The target is dihydrofolate reductase from Actinomycetes.

Target sequence, possibly one domain of the protein: MRELTYYVATSLDGFIAAPDGTWSAFLDEGDHMDVLVDEFADSLPGHVQDALGIHSDATVFDTVIMGWTTYSAALDVGIVSPYPHLRQFVASRHRQTESPDVTVTADPVATVRELREEDGAGIWLAGGGALAGDLVDQIDRLVLKINPVVLGDGVRLFAGARYADRPFERTRLRAFDSGVVIAEYTRRAGVGS

Starting nanobody, with residues numbered in order along the chain: QVQLQESGGGLVQAGGSLRLSCAASGSDIKHSPAGWYRQAPGKQRELVAAILYRDRTNYANSVKGRFTISRDNAANTVYLQMNSLKPEDTAVYYCNVLKRRGPFGLVDYWGQGTQVTVSS

Modelled complex:
């Protein structure tokens, strides 16, 4: 069984990016970065791992799923396979990629359902808000890097999800000198799930 | 935002030793990859030594066994101990620190350089 983890940076007010899709408001320095490198190295792009001398072993995540807008940020800097150490899925109904490492899926809900039935390490949901909204009922774990910034508008942490009470249990909370808080939640088991 | 200042260069006879220091200010470089590069006149800048995540080290073949890179996190400083110096080690030595910017971006910070001259 694979666990679906939404591991993402967010503002205090629940936005994962500025309205134009940029991440400049989120901290790239500080003591919280030790967690990114020590515990979530699988989420570092391959070229970043190379530069840092990291060789992650895909034991936390072996698979990533991302929306087209998230993937296109890598394309904008010339990277067609940002996570070559992972199985890579990109949700899009109409786009294609030339990378043999990347699978484009028109049905991310079905794709994740099938992946969750397989044996393996975790599935990393890298974003964005619309894909997270589509997958909200399959997310097993949240790992939120809460940055000390209010954006007021932007890409929501979850977008387009139908209203439902979806309770989670806080399993870990860490505060850092940088002002970042990393909060972890696990979905509470439901009747008939 | 990161500023790097090299020191410790100078003139030394072949077989001698020097220790270069790279002091960082403006940001903590505690777990940032850092390196020493050198550039001789008319040549391209080349990697000499790097200290990476978890203090893993890499060295150019030409300096293995003679040079040692290290880091003092309390002093926010990276060092290059250069022993058994040869005239071919003569170059300007530059400190480099690598920082992540955004999900896919990397930024190099460079010092001004320090001259090392090894006389025969």
């Amino acid at each position: 069984m694979r666990e679906l983890t939404y591991y993402v940076a967010t503002s205090l007010d629940g936005f994962i990016a500025a309205p134009d899709g940029t991440w400049s408001a989120f901290l790239d320095e500080g003591d919280h970065m030790d967690v990114l490198v020590d515990e979530f190295a699988d989420s570092l792009p391959g070229h970043v791992q190379d530069a840092l001398g990291i060789h992650s072993d895909a034991t936390v995540f072996d698979t990533v799923i991302m929306g087209w807008t998230t993937y296109s940020a890598a394309l904008d800097v010339g990277i067609v396979s940002p996570y070559p150490h992972l199985r890579q899925f990109v949700a899009s109904r109409h786009r294609q990629t030339e990378s043999p490492d990347v699978t484009v899926t028109a049905d991310p809900v079905a794709t994740v359902r099938e992946l969750r039935e397989e044996d393996g390490a975790g599935i990393w949901l890298a974003g964005g808000g619309a894909l997270a909204g589509d997958l909200v009922d399959q997310i097993d774990r949240l790992v939120l890097k809460i940055n000390p910034v209010v954006l007021g508008d932007g890409v929501r942490l979850f977008a387009g999800a139908r209203y439902a009470d979806r309770p989670f249990e806080r399993t870990r909370l860490r505060a850092f000198d940088s002002g970042v808080v990393i909060a972890e939640y696990t979905r509470r088991a439901g009747v008939g799930s | 935002q990161v500023q790097l200042q090299e020191s410790g260069g100078g003139l030394v006879q072949a077989g001698g030793s020097l220790r270069l220091s790279c002091a960082a200010s403006g940001s903590d470089i505690k777990h940032s990859p850092a390196g020493w590069y050198r550039q001789a006149p008319g040549k391209q800048r080349e990697l000499v030594a790097a200290i990476l995540y978890r203090d893993r080290t890499n060295y150019a073949n030409s300096v293995k066994g003679r040079f040692t890179i290290s880091r003092d996190n309390a002093a926010n400083t990276v060092y290059l101990q250069m022993n058994s110096l040869k005239p071919e080690d003569t170059a300007v030595y530059y400190c480099n620190v690598l920082k992540r910017r955004g999900p896919f971006g990397l930024v190099d910070y460079w010092g001004q350089g320090t001259q090392v001259t090894v006389s025969s």

The structures and the binding outcomes discussed here are all computed, not measured.

The first step puts arginine in place of Asn58 in CDR2 and alanine in place of Arg101 in CDR3. This variant is predicted to bind the target more tightly than the starting design, so both replacements are kept and it becomes the working design. Position 58 has no steady target contact before or after. Arg101 only grazes the target's Asp28, and alanine gives up even that. Elsewhere, the backbone hydrogen bond from the binder's Gly102 to the target's Asp28 disappears, while the binder's Phe104 adds packing against the target's Tyr83. That added contact may help, but the contacts do not fully explain the gain or divide it between the two replacements.

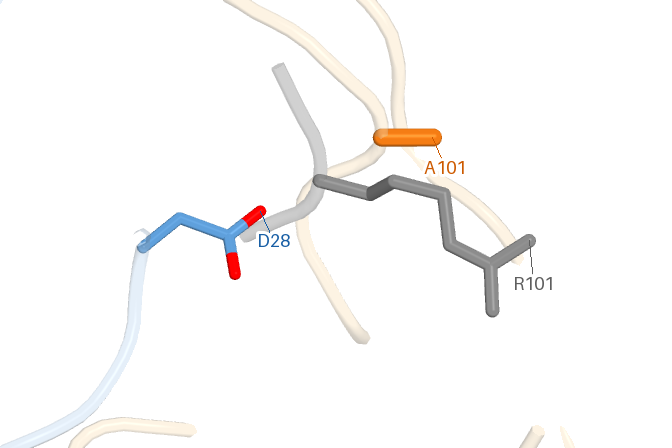
Alanine in place of the binder's Arg101, with the old side chain in gray, the new one in orange and the target's Asp28 in blue. The close-ups each come from a single predicted structure, whose polar contacts are dashed; the text follows the consensus of the predictions, so the two can differ.

The next step puts valine in place of Leu98 and arginine in place of Gly105, both in CDR3. Applied to the working design, the pair is predicted to be beneficial for binding the target, and both replacements carry forward. Leu98 has only a slight contact with the target's Ala51, which valine loses. Gly105 has no steady contact, whereas Arg105 packs against the target's Val77. Reach is a likely reason: glycine has no side chain, while arginine has a long one. The binder's Tyr53 also gains packing against the target's Asp38. The gain belongs to the pair, since neither replacement is tested alone.

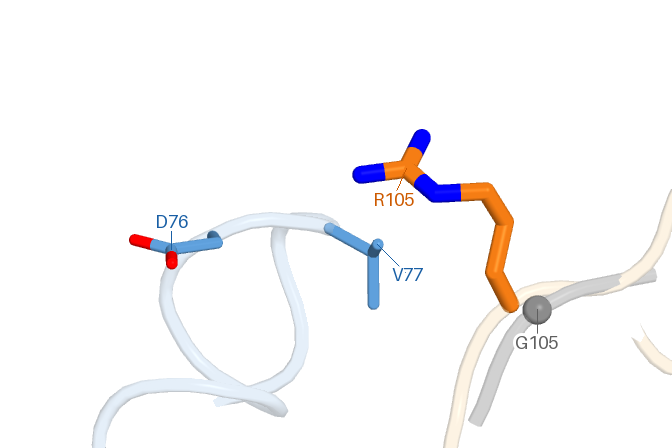
Arginine in place of the binder's Gly105, shown with the target's Asp76 and Val77.

This step puts lysine in place of Ser32 in CDR1 and glycine in place of Arg54 in CDR2. Against the working design, the variant is predicted to tie on affinity, so the working design stays unchanged. Arg54 forms a salt bridge with the target's Asp38, and glycine leaves nothing there. Lys32 lightly touches the target's Asp28 and Glu29, where Ser32 has no steady contact. The binder's Tyr53 loses its hydrogen bond to the target's Asp34, and the binder's Asp28 now sits close to the like-charged Glu29 of the target. Lysine's positive charge near two acids may offset the lost arginine, though the pairing cannot prove it.

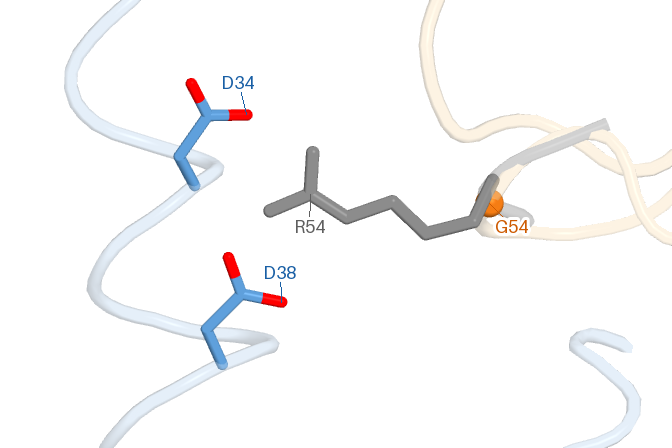
Glycine in place of the binder's Arg54, shown with the target's Asp34 and Asp38.

Here histidine goes in place of Lys30 in CDR1 and alanine in place of Tyr53 in CDR2. The variant is predicted to bind the target less tightly than the working design, which is retained. Tyr53 hydrogen-bonds to the target's Asp34 and Asp38, packs against its Val37, Asp38, Leu52 and Ile54, and shares a backbone-to-backbone hydrogen bond with Leu52. Alanine keeps that backbone bond and the packing on Leu52 and Ile54, but loses the rest. Position 30 makes no steady contact either way. The likely problem is that alanine is small and its side chain cannot hydrogen-bond to the acids.

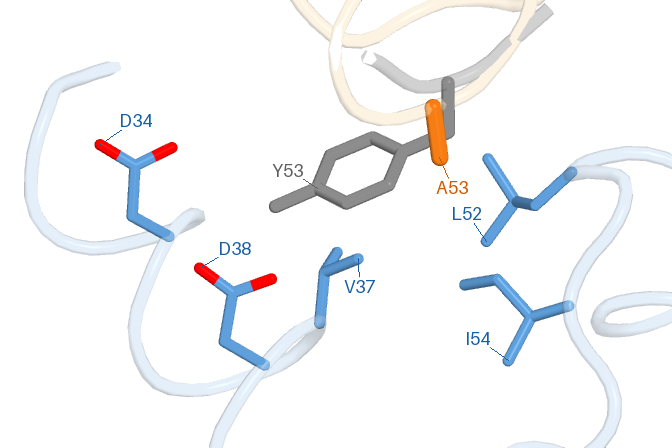
Alanine in place of the binder's Tyr53, shown with the target's Asp34, Val37, Asp38, Leu52 and Ile54.

This step changes two neighbors in CDR2, with glycine in place of Leu52 and asparagine in place of Tyr53. Applied to the working design, the pair is predicted to be strongly detrimental to binding the target, and neither replacement is kept. The binder's Leu52 packs against the target's own Leu52, which glycine barely reaches. Asn53 keeps the backbone bond and the packing on the target's Val37 and Ile54, but loses both hydrogen bonds to the aspartates and the packing on Asp38 and Leu52. The binder's Lys99 also loses its salt bridge with the target's Glu29. The shared loss of side-chain bulk probably matters, but the damage cannot be split between the two.

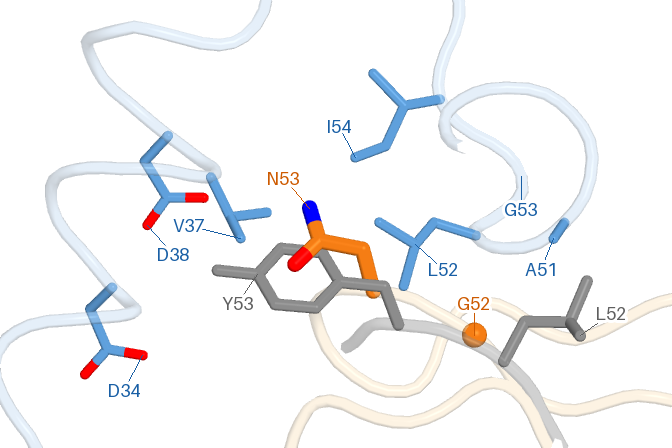
Glycine in place of the binder's Leu52 and asparagine in place of its Tyr53, shown with the target's Asp34, Val37, Asp38, Ala51, Leu52, Gly53 and Ile54.

Now glutamine goes in place of Tyr53 and proline in place of Leu106 in CDR3. Against the working design, the variant is predicted to lose heavily on affinity, and the working design stands. The model finds no placement it can trust, so there are no new contacts to interpret. At stake are all of Tyr53's contacts and the packing of Leu106 against the target's His47. Glutamine is polar but has no aromatic ring, which may be part of the trouble; proline's share is unknown.

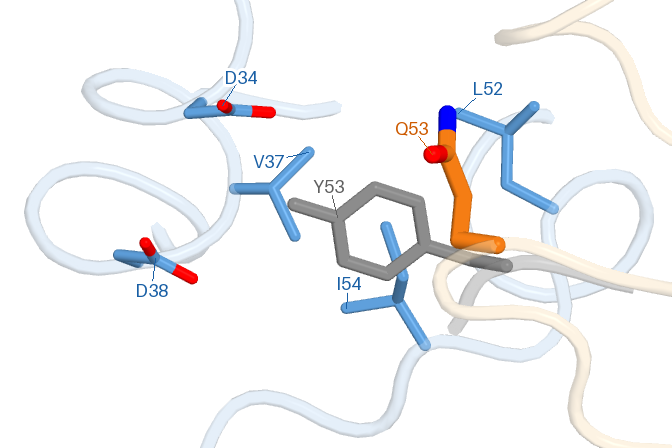
Glutamine in place of the binder's Tyr53, shown with the target's Asp34, Val37, Asp38, Leu52 and Ile54.

This step puts isoleucine in place of Phe104 and aspartate in place of Arg105, side by side in CDR3. The variant is predicted to bind the target far less tightly than the working design, which does not change. Phe104 packs against the target's Pro45, His47, Ala73, Ala74, Pro82 and Tyr83, and its backbone hydrogen-bonds to His47. With the replacements, the binder settles in a different pose: Ile104 packs only on Thr70 and Tyr83, with its backbone bonded to Tyr83, and Asp105 meets Ala73 instead of Val77. Isoleucine is smaller and not aromatic, so it probably cannot cover what phenylalanine covers, though Asp105 may share the blame.

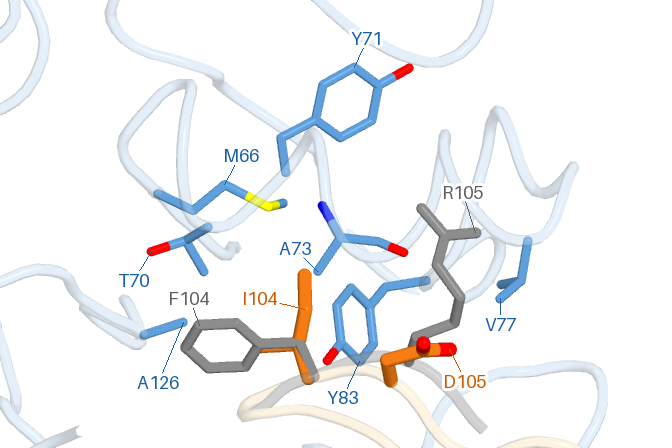
Isoleucine in place of the binder's Phe104 and aspartate in place of its Arg105, with the old binder laid onto the new pose, near the target's Met66, Thr70, Tyr71, Ala73, Val77, Tyr83 and Ala126.

Here glutamate goes in place of Asp28 in CDR1 and arginine in place of Tyr53. Applied to the working design, the pair is predicted to be strongly detrimental to binding the target, and both are dropped. Arg53 forms salt bridges with the target's Asp34 and Asp38 and still packs on Val37, but loses Leu52 and Ile54 along with the backbone bond. The backbone hydrogen bond from the binder's Asp28 to the target's Glu29 fades to a slight touch with glutamate. The binder's His31 also loses its packing on Met33 and its hydrogen bond to Asp34. Opposite charge at position 53 does not appear to make up for the lost contacts.

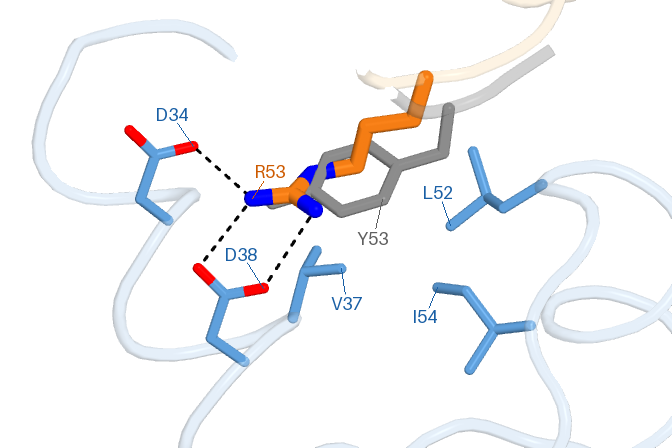
Arginine in place of the binder's Tyr53, shown with the target's Asp34, Val37, Asp38, Leu52 and Ile54.

This step puts leucine in place of both Lys30 and Phe104. Against the working design, the variant is predicted to lose heavily on affinity, and nothing is carried forward. No reliable pose emerges, so the new contacts cannot be read. Lys30 has no steady contact to lose, while Phe104 has its broad packing and its backbone bond to the target's His47. Leucine is greasy but lacks an aromatic ring, which may suit it poorly to a surface that includes His47 and Tyr83.

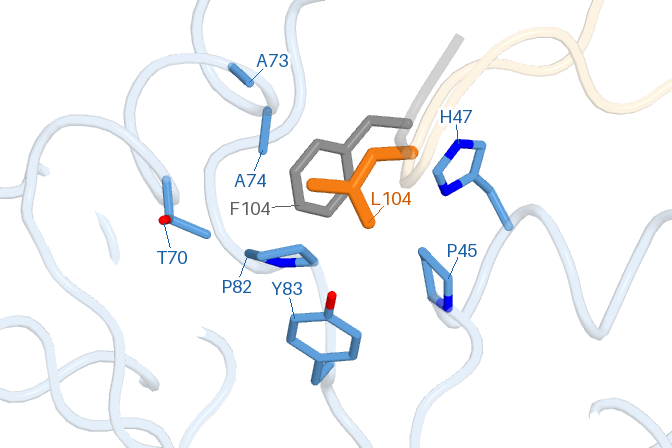
Leucine in place of the binder's Phe104, laid onto the earlier design's pose, near the target's Pro45, His47, Thr70, Ala73, Ala74, Pro82 and Tyr83.

Isoleucine now goes in place of Tyr53 and tryptophan in place of Arg56, both in CDR2. The variant is predicted to bind the target less tightly than the working design, which remains as it is. Ile53 keeps the backbone bond and the packing on the target's Val37, Leu52 and Ile54, but loses the hydrogen bonds to Asp34 and Asp38. Arg56's side chain hydrogen-bonds to the backbone of the target's Gly53, which tryptophan barely meets. Both replacements give up polar contacts, a plausible cause that leaves their shares unknown.

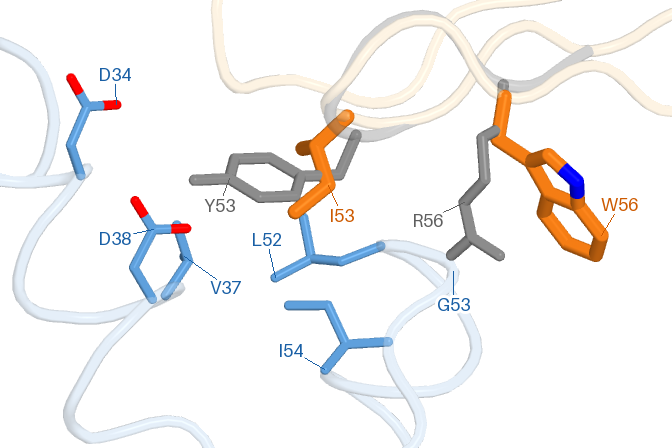
Isoleucine in place of the binder's Tyr53 and tryptophan in place of its Arg56, shown with the target's Asp34, Val37, Asp38, Leu52, Gly53 and Ile54.

This step puts phenylalanine in place of Tyr53 and leucine in place of Arg105. Applied to the working design, the pair is predicted to be strongly detrimental to binding the target, and neither is kept. The binder moves to a different pose, where Phe53 packs on the target's Met33, Leu36 and Val37, and Leu105 packs on Ala73 and Ala74 instead of Val77. Phenylalanine lacks tyrosine's hydroxyl, so its side chain cannot hydrogen-bond to the aspartates. Which replacement drives the shift is unclear.

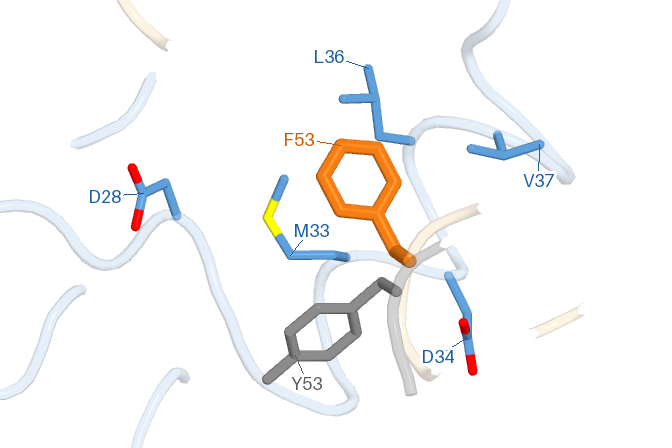
Phenylalanine in place of the binder's Tyr53, with the old binder laid onto the new pose, near the target's Asp28, Met33, Asp34, Leu36 and Val37.

Here histidine goes in place of Asp28 and tryptophan in place of the binder's Leu52. Against the working design, the variant is predicted to lose heavily on affinity, and the working design holds. Trp52 gains a hydrogen bond to the backbone of the target's Ala51 and packs on its Leu52 and Gly53. However, the binder's Tyr53 loses its backbone bond to, and packing on, the target's Leu52, and His28 only brushes Glu29, without the backbone bond Asp28 makes. Tryptophan's bulk may disturb its neighbor Tyr53, though His28 could contribute.

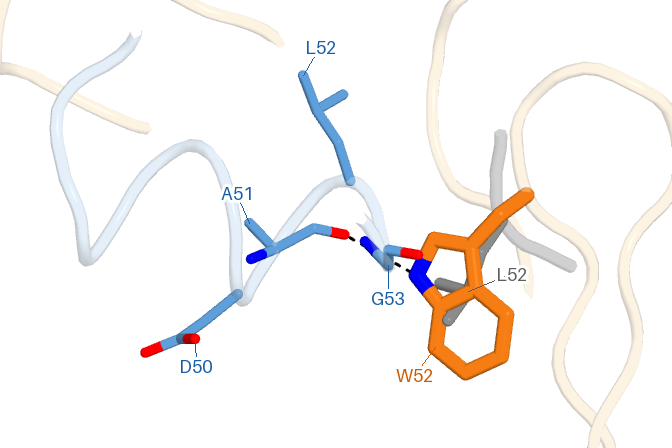
Tryptophan in place of the binder's Leu52, shown with the target's Asp50, Ala51, Leu52 and Gly53.

This step puts alanine in place of the binder's Leu52 and phenylalanine in place of Tyr53. The variant is predicted to bind the target less tightly than the working design, so both are set aside. Ala52 still packs on the target's Leu52. Phe53 keeps the backbone bond and the packing on Val37, Leu52 and Ile54, but loses the hydrogen bonds to Asp34 and Asp38 and the packing on Asp38. The missing hydroxyl is the likeliest cause, although alanine's smaller size may add to it.

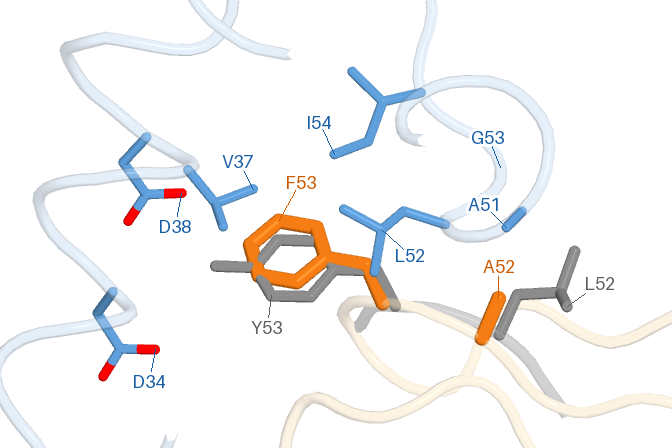
Alanine in place of the binder's Leu52 and phenylalanine in place of its Tyr53, shown with the target's Asp34, Val37, Asp38, Ala51, Leu52, Gly53 and Ile54.

Alanine now goes in place of Ser27 in CDR1 and glycine in place of Leu106 in CDR3. Applied to the working design, the pair is predicted to be strongly detrimental to binding the target, and the working design is unchanged. Ser27's hydrogen bond to the target's Glu29 shrinks to a light touch, and Leu106's packing on His47 vanishes. The binder's Tyr53 and Arg100 also lose packing, on the target's Asp38 and Val48. Alanine has no hydroxyl and glycine no side chain, so both probably cost something, in unknown proportion.

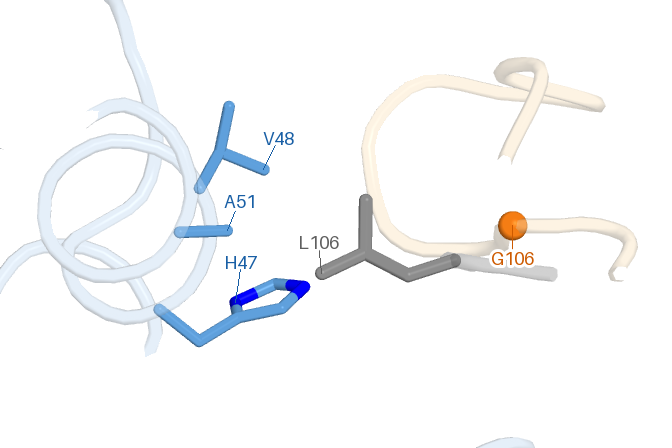
Glycine in place of the binder's Leu106, shown with the target's His47, Val48 and Ala51.

This step puts glutamine in place of His31 in CDR1 and valine in place of Tyr53. Against the working design, the variant is predicted to lose on affinity, and neither replacement is adopted. Gln31 keeps histidine's packing on the target's Met33 and its hydrogen bond to Asp34. Val53 keeps the backbone bond and the packing on Leu52 and Ile54, but loses Val37, Asp38 and both side-chain hydrogen bonds. The contacts therefore point toward position 53, without isolating it.

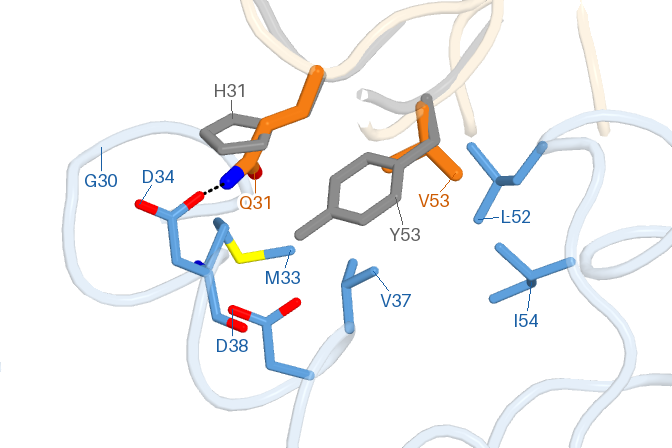
Glutamine in place of the binder's His31 and valine in place of its Tyr53, shown with the target's Gly30, Met33, Asp34, Val37, Asp38, Leu52 and Ile54.

The best design overall is the one reached at the second step, carrying Arg58, Val98, Ala101 and Arg105. It is predicted to bind far better than the starting nanobody.

Final sequence: QVQLQESGGGLVQAGGSLRLSCAASGSDIKHSPAGWYRQAPGKQRELVAAILYRDRTRYANSVKGRFTISRDNAANTVYLQMNSLKPEDTAVYYCNVVKRAGPFRLVDYWGQGTQVTVSS

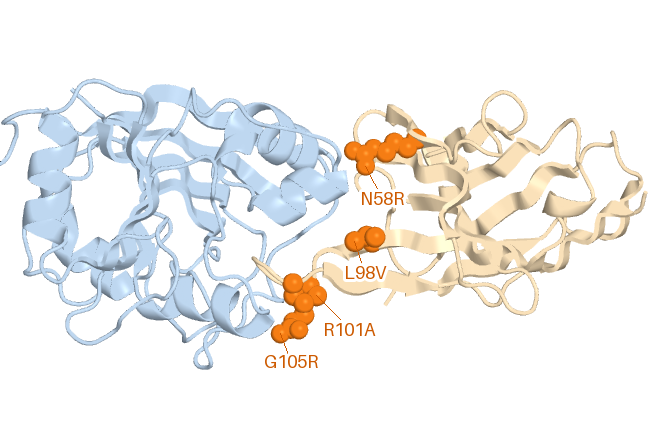
The whole final complex, with the target in pale blue, the binder in pale orange and the side chains that differ from the start as orange spheres.

For this target, the predictions favor a binder that joins aromatic packing to hydrogen bonds with acidic residues. Position 53 wants tyrosine, which both packs on the target's Val37, Leu52 and Ile54 and hydrogen-bonds to Asp34 and Asp38. Small, aliphatic, polar and charged replacements all fare worse there, as does phenylalanine, though always alongside a second change. Position 104 favors phenylalanine; isoleucine and leucine both accompany large predicted losses. Leucine looks safest at 106, where proline and glycine do badly, and at 52, where glycine, alanine and tryptophan all come with losses. At 105, arginine arrives with a gain, while aspartate and leucine appear in variants that change pose.

Around the target's Glu29, the predictions favor keeping Ser27, Asp28 and the positive Lys99. Arg56 is worth keeping for its bond to Gly53, but the salt bridge from Arg54 may be dispensable, since losing it alongside a new Lys32 costs nothing overall. The main things to avoid are trading Tyr53 for charge or grease alone, and trimming the CDR3 side chains that pack on the target. Because every step changes two residues, single replacements would be the clearest next test.